Mutational analysis of a minibinder designed against leukocyte cell-derived chemotaxin-2

Leukocyte cell-derived chemotaxin-2 is a secreted protein made mainly in the liver. The site considered here consists mostly of loops bearing basic, polar and aromatic side chains.

Target sequence: LHVLLLHNFLYTEICLSCFSFSVLAGPWANLCAGKSSNEIRTCDSHGCGQYTAQRNHRPHQGVDVLCSDGSTVYAPFSGMIVGQEKPYKNKNAINNGVRISGRGFCIKMFYIKPIKYKGSIKKGEKLGILLPLQKVYPGIQSHIHIENCDRSDPTVYL

Starting 66-residue minibinder: QNNQGLSPAQRRRAYYQRQYQYLLALLREVQANGDDDDEDYIDRLFDQIDFMQFRLANDAEEEEAQ

In silico complex, binder last:
């Protein structure tokens, strides 16, 4: 008879999903000079900045943290700058960024001219300078784009 | 505004038109290649294309208002 309702198996699977969210709670450093906190871009004529905000292809794969053009950008945690990460295949004024790994995190940060493309970096150390978003997207809330390498939601760490 | 028959607004519109066509061609090329990493670039190409369409629409409204 196929009436064996194994609802205990479903109960167990749901409990495993509940644990993954609450395990990672460490705060990242402020990313942008002159800011008192990591403030997330709201909405403007170019879209919204939160994780999974609507886009024309896939939902937003990271979070936009407010930062003025030309501001110093800092590393969120200690680790290694692994390499360059360019967000675009074509040339534009903001096509630069880096990948950073350390402390159990792997992230990409876009729209930054970094001080270096490889080597150690400490939490709160100068990472680079924010490139001129206003030249590419006039009227956008200027920001750093930050995403986890696995595309999970980084908001809890900001 | 007189330089070779194009105003500054007309030059900006021509630039956006060229960028728009270039981005569409690049999107077709990227989609044809099928690389696993290409989805991230496709996301960003759509954003750039949307911005060019936005600029082309706004420039038309500015010219009509003048």
């Amino acid at each position: 008879l196929h009436v064996l309702l194994l609802h205990n198996f479903l109960y167990t699977e749901i409990c495993l999903s509940c644990f993954s969210f609450s395990v990672l709670a460490g705060p990242w450093a402020n990313l942008c000079a002159g800011k008192s906190s990591n403030e997330i871009r709201t909405c403007d004529s170019h879209g919204c900045g939160q994780y999974t905000a609507q886009r024309n292809h896939r939902p937003h794969q990271g979070v936009d943290v407010l930062c003025s053009d030309g501001s110093t950008v800092y590393a969120p945690f200690s680790g290694m700058i692994v390499g360059q990460e360019k967000p675009y295949k074509n040339k534009n004024a903001i096509n630069n960024g880096v990948r950073i790994s350390g402390r159990g995190f792997c992230i990409k940060m876009f729209y930054i001219k970094p001080i270096k493309y490889k080597g150690s970096i400490k939490k709160g150390e100068k990472l680079g300078i924010l490139l001129p978003l206003q030249k590419v997207y006039p009227g956008i809330q200027s920001h750093i784009h930050i995403e986890n390498c696995d595309r999970s939601d980084p908001t809890v760490y900001l | 505004q007189n330089n070779q028959g194009l105003s500054p607004a007309q030059r900006r519109r021509a630039y956006y038109q060229r960028q728009y066509q270039y981005l569409l061609a690049l999107l077709r090329e990227v989609q044809a290649n099928g690389d696993d990493d290409d989805e991230d670039y496709i996301d960003r190409l759509f954003d750039q294309i949307d911005f060019m369409q936005f600029r082309l629409a706004n420039d038309a409204e500015e010219e009509e208002a003048q």

All structures and outcomes are computational predictions, assessed at the interface rather than measured. Each variant is made from the baseline, the best design up to that point. Mutations are always in the binder, and their contact partners in the target.

1. The first variant combines L23F and L26A in helix 1 with D43S and F46Q in helix 2. The starting design cannot be placed reliably on the target, so the original residues have no assignable contacts. Following these mutations, the binder is predicted to bind more weakly. Its placement remains uncertain, leaving the decline unexplained.

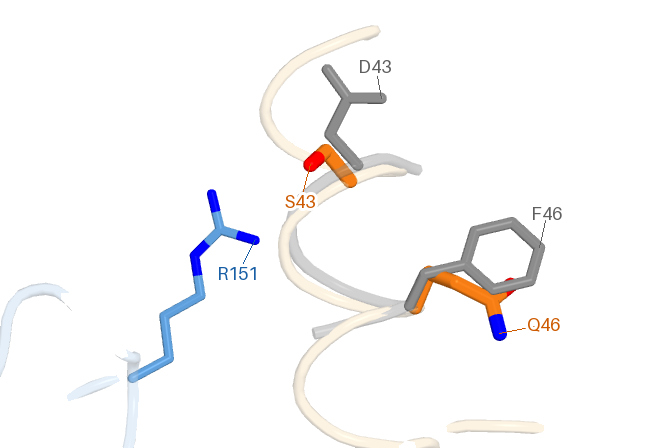
D43S and F46Q near target Arg151, with the old binder superposed on the new pose; old side chains are gray, new ones orange and target residues blue. Here and below, any dashes link polar atoms that lie close in one sampled model; some don't hold up in repeat predictions, and the text doesn't count them.

2. R44W and D50Y replace charged helix 2 residues, whose partners are unknown, with aromatics. This variant is expected to associate less readily than the baseline. No dependable binding mode emerges to show why.

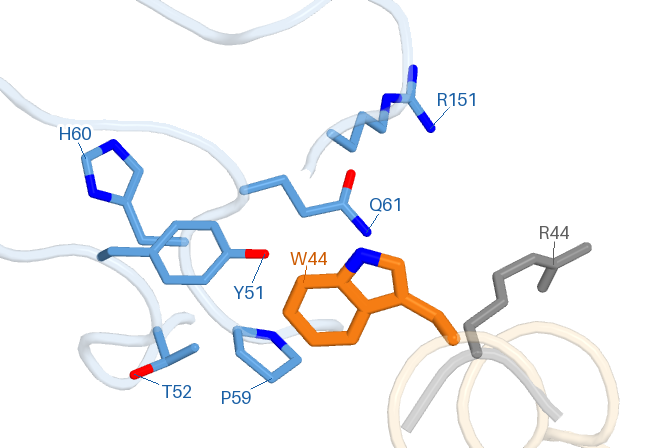
R44W with target Tyr51, His60, Gln61 and Arg151, the old binder superposed on the new pose.

3. Y41D and F51H make two aromatic positions in helix 2, also without defined partners, more polar. With these applied, predicted binding is reduced, and the interface stays unresolved.

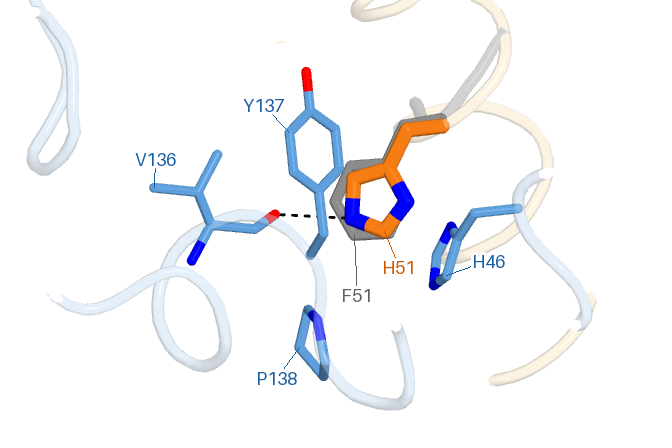
F51H with target His46, Val136, Tyr137 and Pro138.

4. L23Q puts an amide in place of a helix 1 leucine with no established contacts. Following this mutation, modelled binding is weaker. No reliable interface appears, although losing a hydrophobic side chain could disturb the binder's own packing.

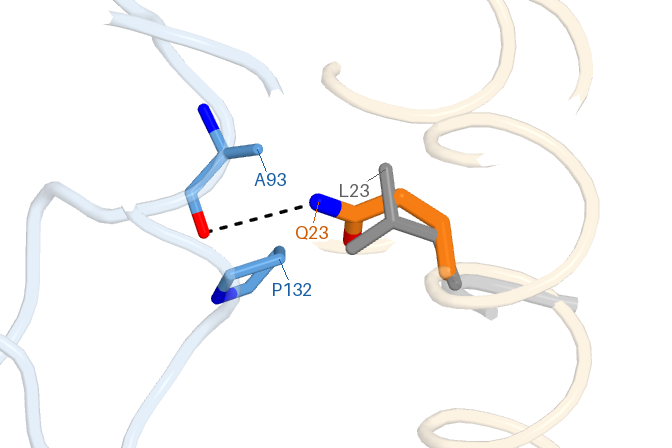
L23Q with target Ala93 and Pro132, the old binder superposed on the new pose.

5. L26V shortens a helix 1 side chain and F51Y adds a hydroxyl in helix 2, both at positions without known partners. The variant is predicted to associate less readily than the baseline. Its orientation is too uncertain to suggest a cause.

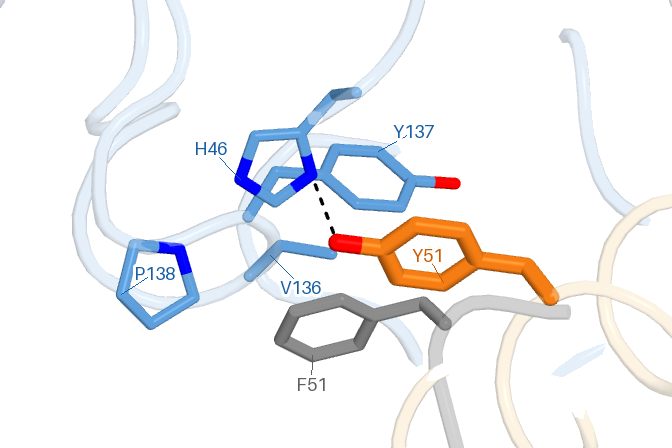
F51Y with target His46, Val136, Tyr137 and Pro138.

6. Y41M and D43N remove a ring and a negative charge from helix 2, neither with assignable contacts. With both applied, binding is expected to be reduced, again without an interpretable interface.

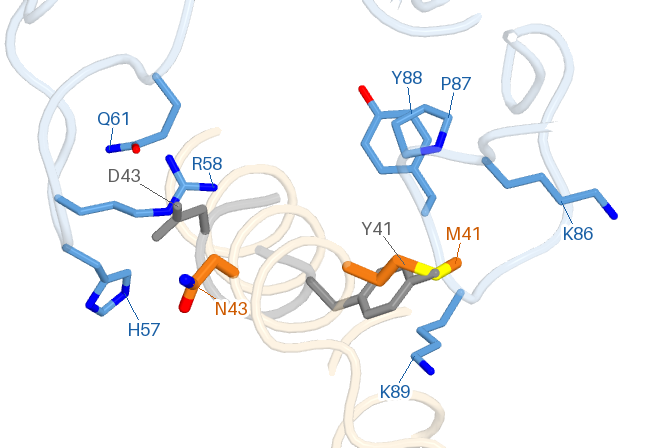
Y41M and D43N with target Arg58, Gln61, Tyr88 and Lys89.

7. V30A trims helix 1 and F51K adds a positive charge to helix 2, replacing hydrophobic residues whose contacts are undetermined. Following these mutations, computed binding is weaker and placement is still doubtful. The starting design remains the baseline.

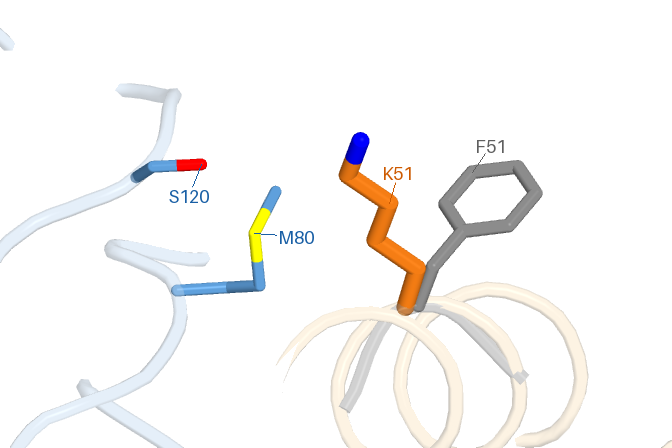
F51K with target Met80 and Ser120, the old binder superposed on the new pose.

8. R55V exchanges a long cationic side chain in helix 2, with no defined partner, for a compact hydrophobic one. The variant is predicted to associate far more readily and becomes the baseline. The binder now adopts a well-defined position, with its Val55 against target Ser45 and His46. Arginine is costly to strip of water and may be repelled by this basic site, so its removal plausibly lets helix 2 settle against the loops.

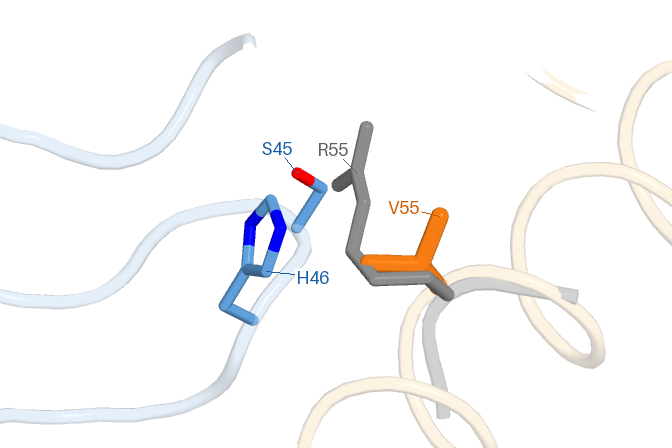
R55V with target Ser45 and His46, the old binder superposed on the new pose.

9. This variant carries Y22P in helix 1 and R44G, F54A and N58M in helix 2. Binder Tyr22 touches target Asn90, while binder Arg44 rests on Pro87 and Phe110 and pairs with Glu147, close to the like-charged Arg58, Lys108 and Arg151. Binder Phe54 covers target His46, Gly47, Arg55 and Asn56, and binder Asn58 hydrogen-bonds to the Ser45 backbone. With these mutations applied, predicted binding is greatly reduced. The defined placement disappears, perhaps because proline and glycine destabilize the helices or alanine cannot fill the phenylalanine's space; the effects cannot be separated.

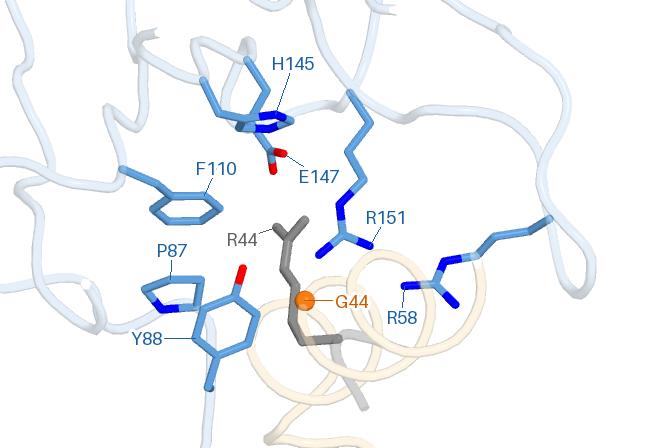
R44G with target Arg58, Pro87, Phe110, Glu147 and Arg151.

10. R44M, D47S, F51H and Q53E all lie in helix 2. Binder Arg44 and Asp47 form salt bridges with target Glu147 and Arg58, respectively. Binder Phe51 lies against His46, Tyr137 and Ile140, and binder Gln53 hydrogen-bonds to Asn56. Following these mutations, the binder is predicted to bind much more weakly and no longer docks reliably. Loss of the charge pairs may contribute, but no mutation is isolated.

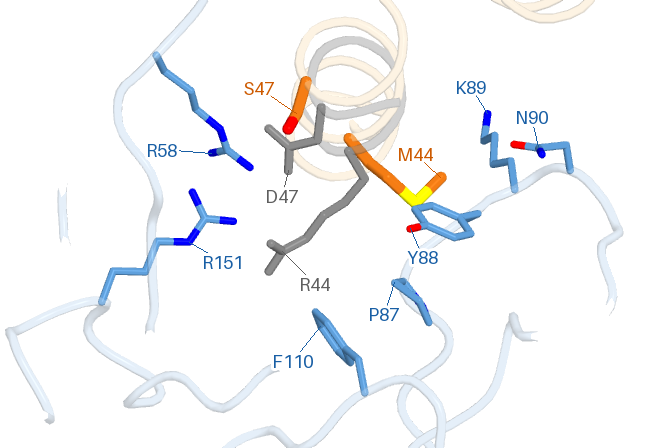
R44M and D47S with target Arg58, Pro87, Phe110 and Arg151, the variant superposed on the earlier design's pose.

11. L26F accompanies D40Q, Y41N and I49V. Binder Leu26 touches target Asn90, binder Asp40 pairs with Arg151, binder Tyr41 rests on Tyr88 and Lys89, and binder Ile49 grazes His57. The variant is expected to associate far less readily than the baseline. Its contacts cannot be assigned; removal of the salt bridge and of the aromatic packing are both possible causes.

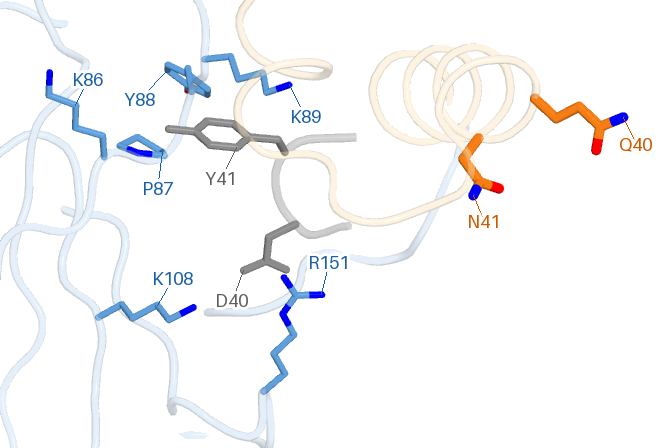
Y41N and D40Q with target Tyr88, Lys89, Lys108 and Arg151, the variant superposed on the earlier design's pose.

12. I42M, Q48H, I49M and F51H alter helix 2. Binder Ile42 has no persistent partner, and binder Ile49 only brushes target His57. Binder Gln48 contacts Tyr88 and hydrogen-bonds to Asn90, while binder Phe51 meets His46, Tyr137 and Ile140. With these applied, predicted binding is enhanced, and all four are carried forward. Binder His48 nestles against target Tyr88 and Tyr137, hydrogen-bonding to the latter, and binder His51 retains His46 and Tyr137. The methionines hardly engage the target. Elsewhere, binder Glu39 and Asp47 gain salt bridges to target Arg58 and Arg55, respectively, and binder Phe46 reaches Arg58, while binder Tyr15, Leu26 and Asp43 lose some packing. Histidine's polar ring may suit this tyrosine-lined patch, but the gain belongs to the set, and F51H also occurs in the less favorable variants 3 and 10.

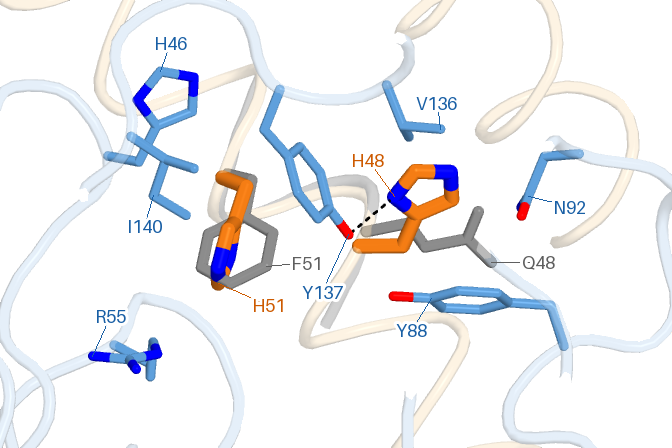
F51H and Q48H with target His46, Tyr88, Tyr137 and Ile140.

13. D43N and R44N neutralize adjacent residues. Binder Asp43 forms salt bridges with target Arg58 and Arg151, and binder Arg44 pairs with Glu147 while lying on Pro87 and Phe110. Following these mutations, the binder is predicted to bind more strongly and becomes the baseline. Binder Asn43 hydrogen-bonds to target Arg58 and touches Gln61. Binder Asn44 hydrogen-bonds to the Pro87 backbone and fits against Pro87, Tyr88 and Phe110. Binder Arg12 also gains a hydrogen bond to Ser45, although binder Asp40 now lies near the like-charged Glu147. Short, neutral amides may fit this mixed-charge patch well enough to outweigh the lost salt bridges, though neither can be credited alone.

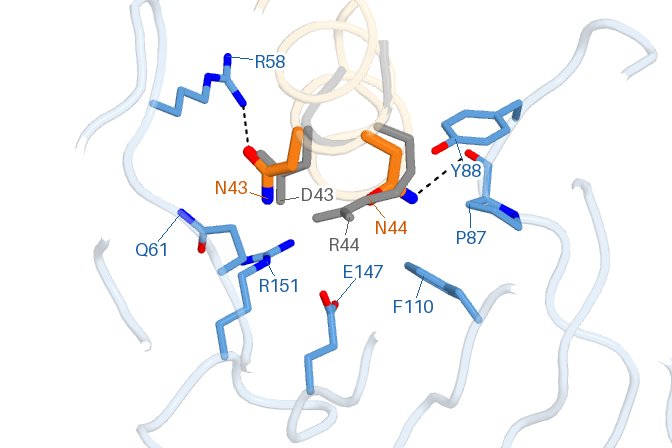
R44N and D43N with target Arg58, Gln61, Pro87, Tyr88 and Phe110.

14. Y16L in helix 1 is paired with D40E in helix 2. Binder Tyr16 rests on target His46 and hydrogen-bonds to it and to the Pro138 backbone; binder Asp40 pairs with Lys108 and Arg151. The variant is predicted to associate far less readily than the baseline. Binder Glu40 keeps the salt bridges, but Leu16 makes no lasting contact, and binder Arg12 and Tyr15 release target Ser45 and Val136. New contacts at binder positions 51, 54 and 55 apparently do not compensate. Loosening of helix 1 is the likelier cause, although a cost from the longer acid is not excluded.

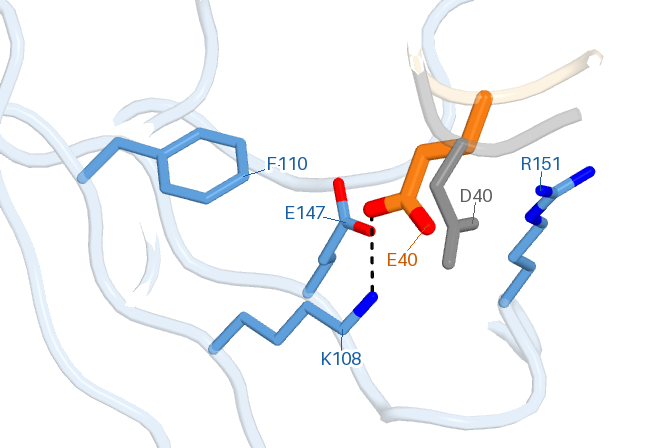
D40E with target Lys108, Phe110, Glu147 and Arg151.

15. E39A, Y41H, F46Y and N58S span helix 2. Binder Glu39 pairs with target Arg58, binder Tyr41 touches Lys89, binder Phe46 lies against His57 and Arg58, and binder Asn58 hydrogen-bonds to the Ser45 backbone. With these applied, computed binding is sharply reduced. Binder Ala39 and Ser58 lack stable partners, and binder Tyr46 retains only His57. Binder His41 adds Tyr88 packing and a hydrogen bond to the Lys86 backbone, while binder Asn43 shifts its packing from Gln61 to Arg58. The loss of polar anchors at both ends of the contact surface probably outweighs these additions.

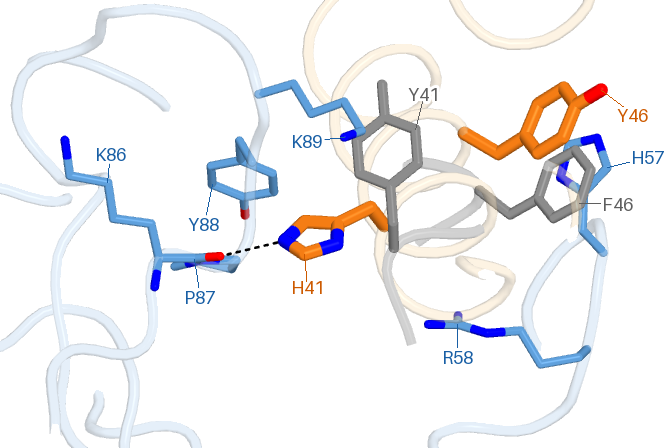
Y41H and F46Y with target His57, Arg58, Lys86, Tyr88 and Lys89.

16. V55F enlarges the binder residue that sits against target Ser45 and His46. The variant is expected to associate about as readily as the baseline, which is retained. Binder Phe55 touches His46 and forms a main-chain hydrogen bond with Ser45, while binder Arg12 loses its bond to that serine. These changes may offset each other, suggesting that the position accepts hydrophobic side chains of different sizes.

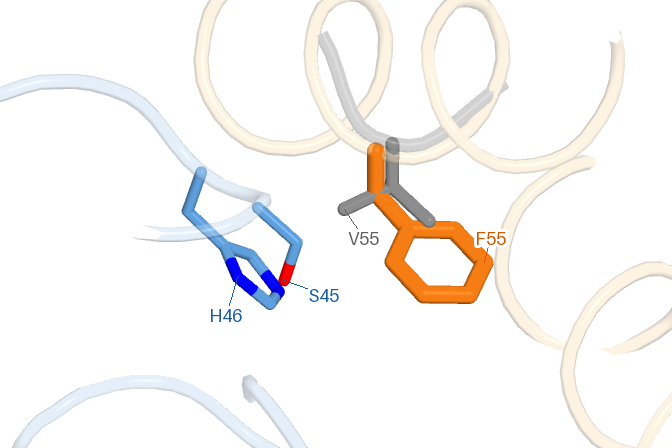
V55F with target Ser45 and His46.

The best design overall is variant 13, which carries I42M, D43N, R44N, Q48H, I49M, F51H and R55V. Its interface is modelled with confidence, and its predicted binding is far better than that of the starting design.

Final sequence: QNNQGLSPAQRRRAYYQRQYQYLLALLREVQANGDDDDEDYMNNLFDHMDHMQFVLANDAEEEEAQ

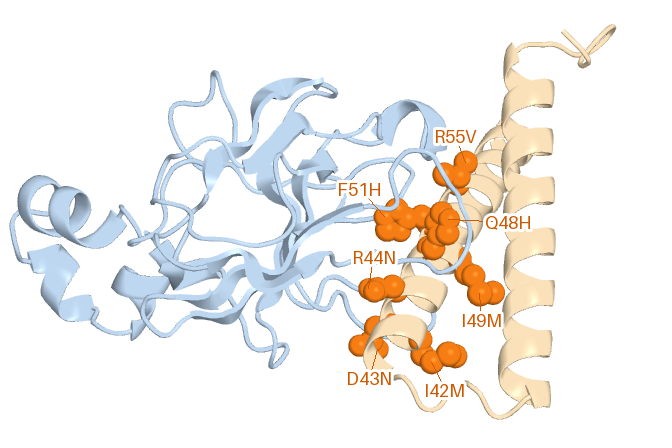
The final complex, with the target pale blue, the binder pale orange and side chains that differ from the start as orange spheres.

The predictions favor a binder that lays helix 2 along the target's loops. The clearest preference is at binder position 55, where valine or phenylalanine suits target Ser45 and His46 better than arginine. The other preferences are inferred from combined mutations and modelled contacts. Acids at binder positions 39, 40 and 47 complement target Arg58, Lys108, Arg151 and Arg55, while asparagines at 43 and 44 bond to target Arg58 and the Pro87 backbone. Histidines at binder positions 48 and 51 meet the target's His46, Tyr88 and Tyr137 rings. Binder Tyr41, Phe46, Met52 and Phe54 supply packing, and binder Asp50, Gln53 and Asn58 supply hydrogen bonds. Helix 1 adds support through binder Arg12, Tyr15, Tyr22 and especially Tyr16, which offers both a ring and a hydroxyl. The predictions disfavor combinations that remove the interface aromatics, neutralize the acids at 39, 40 or 47, replace binder Asn58, or put proline or glycine into the helices.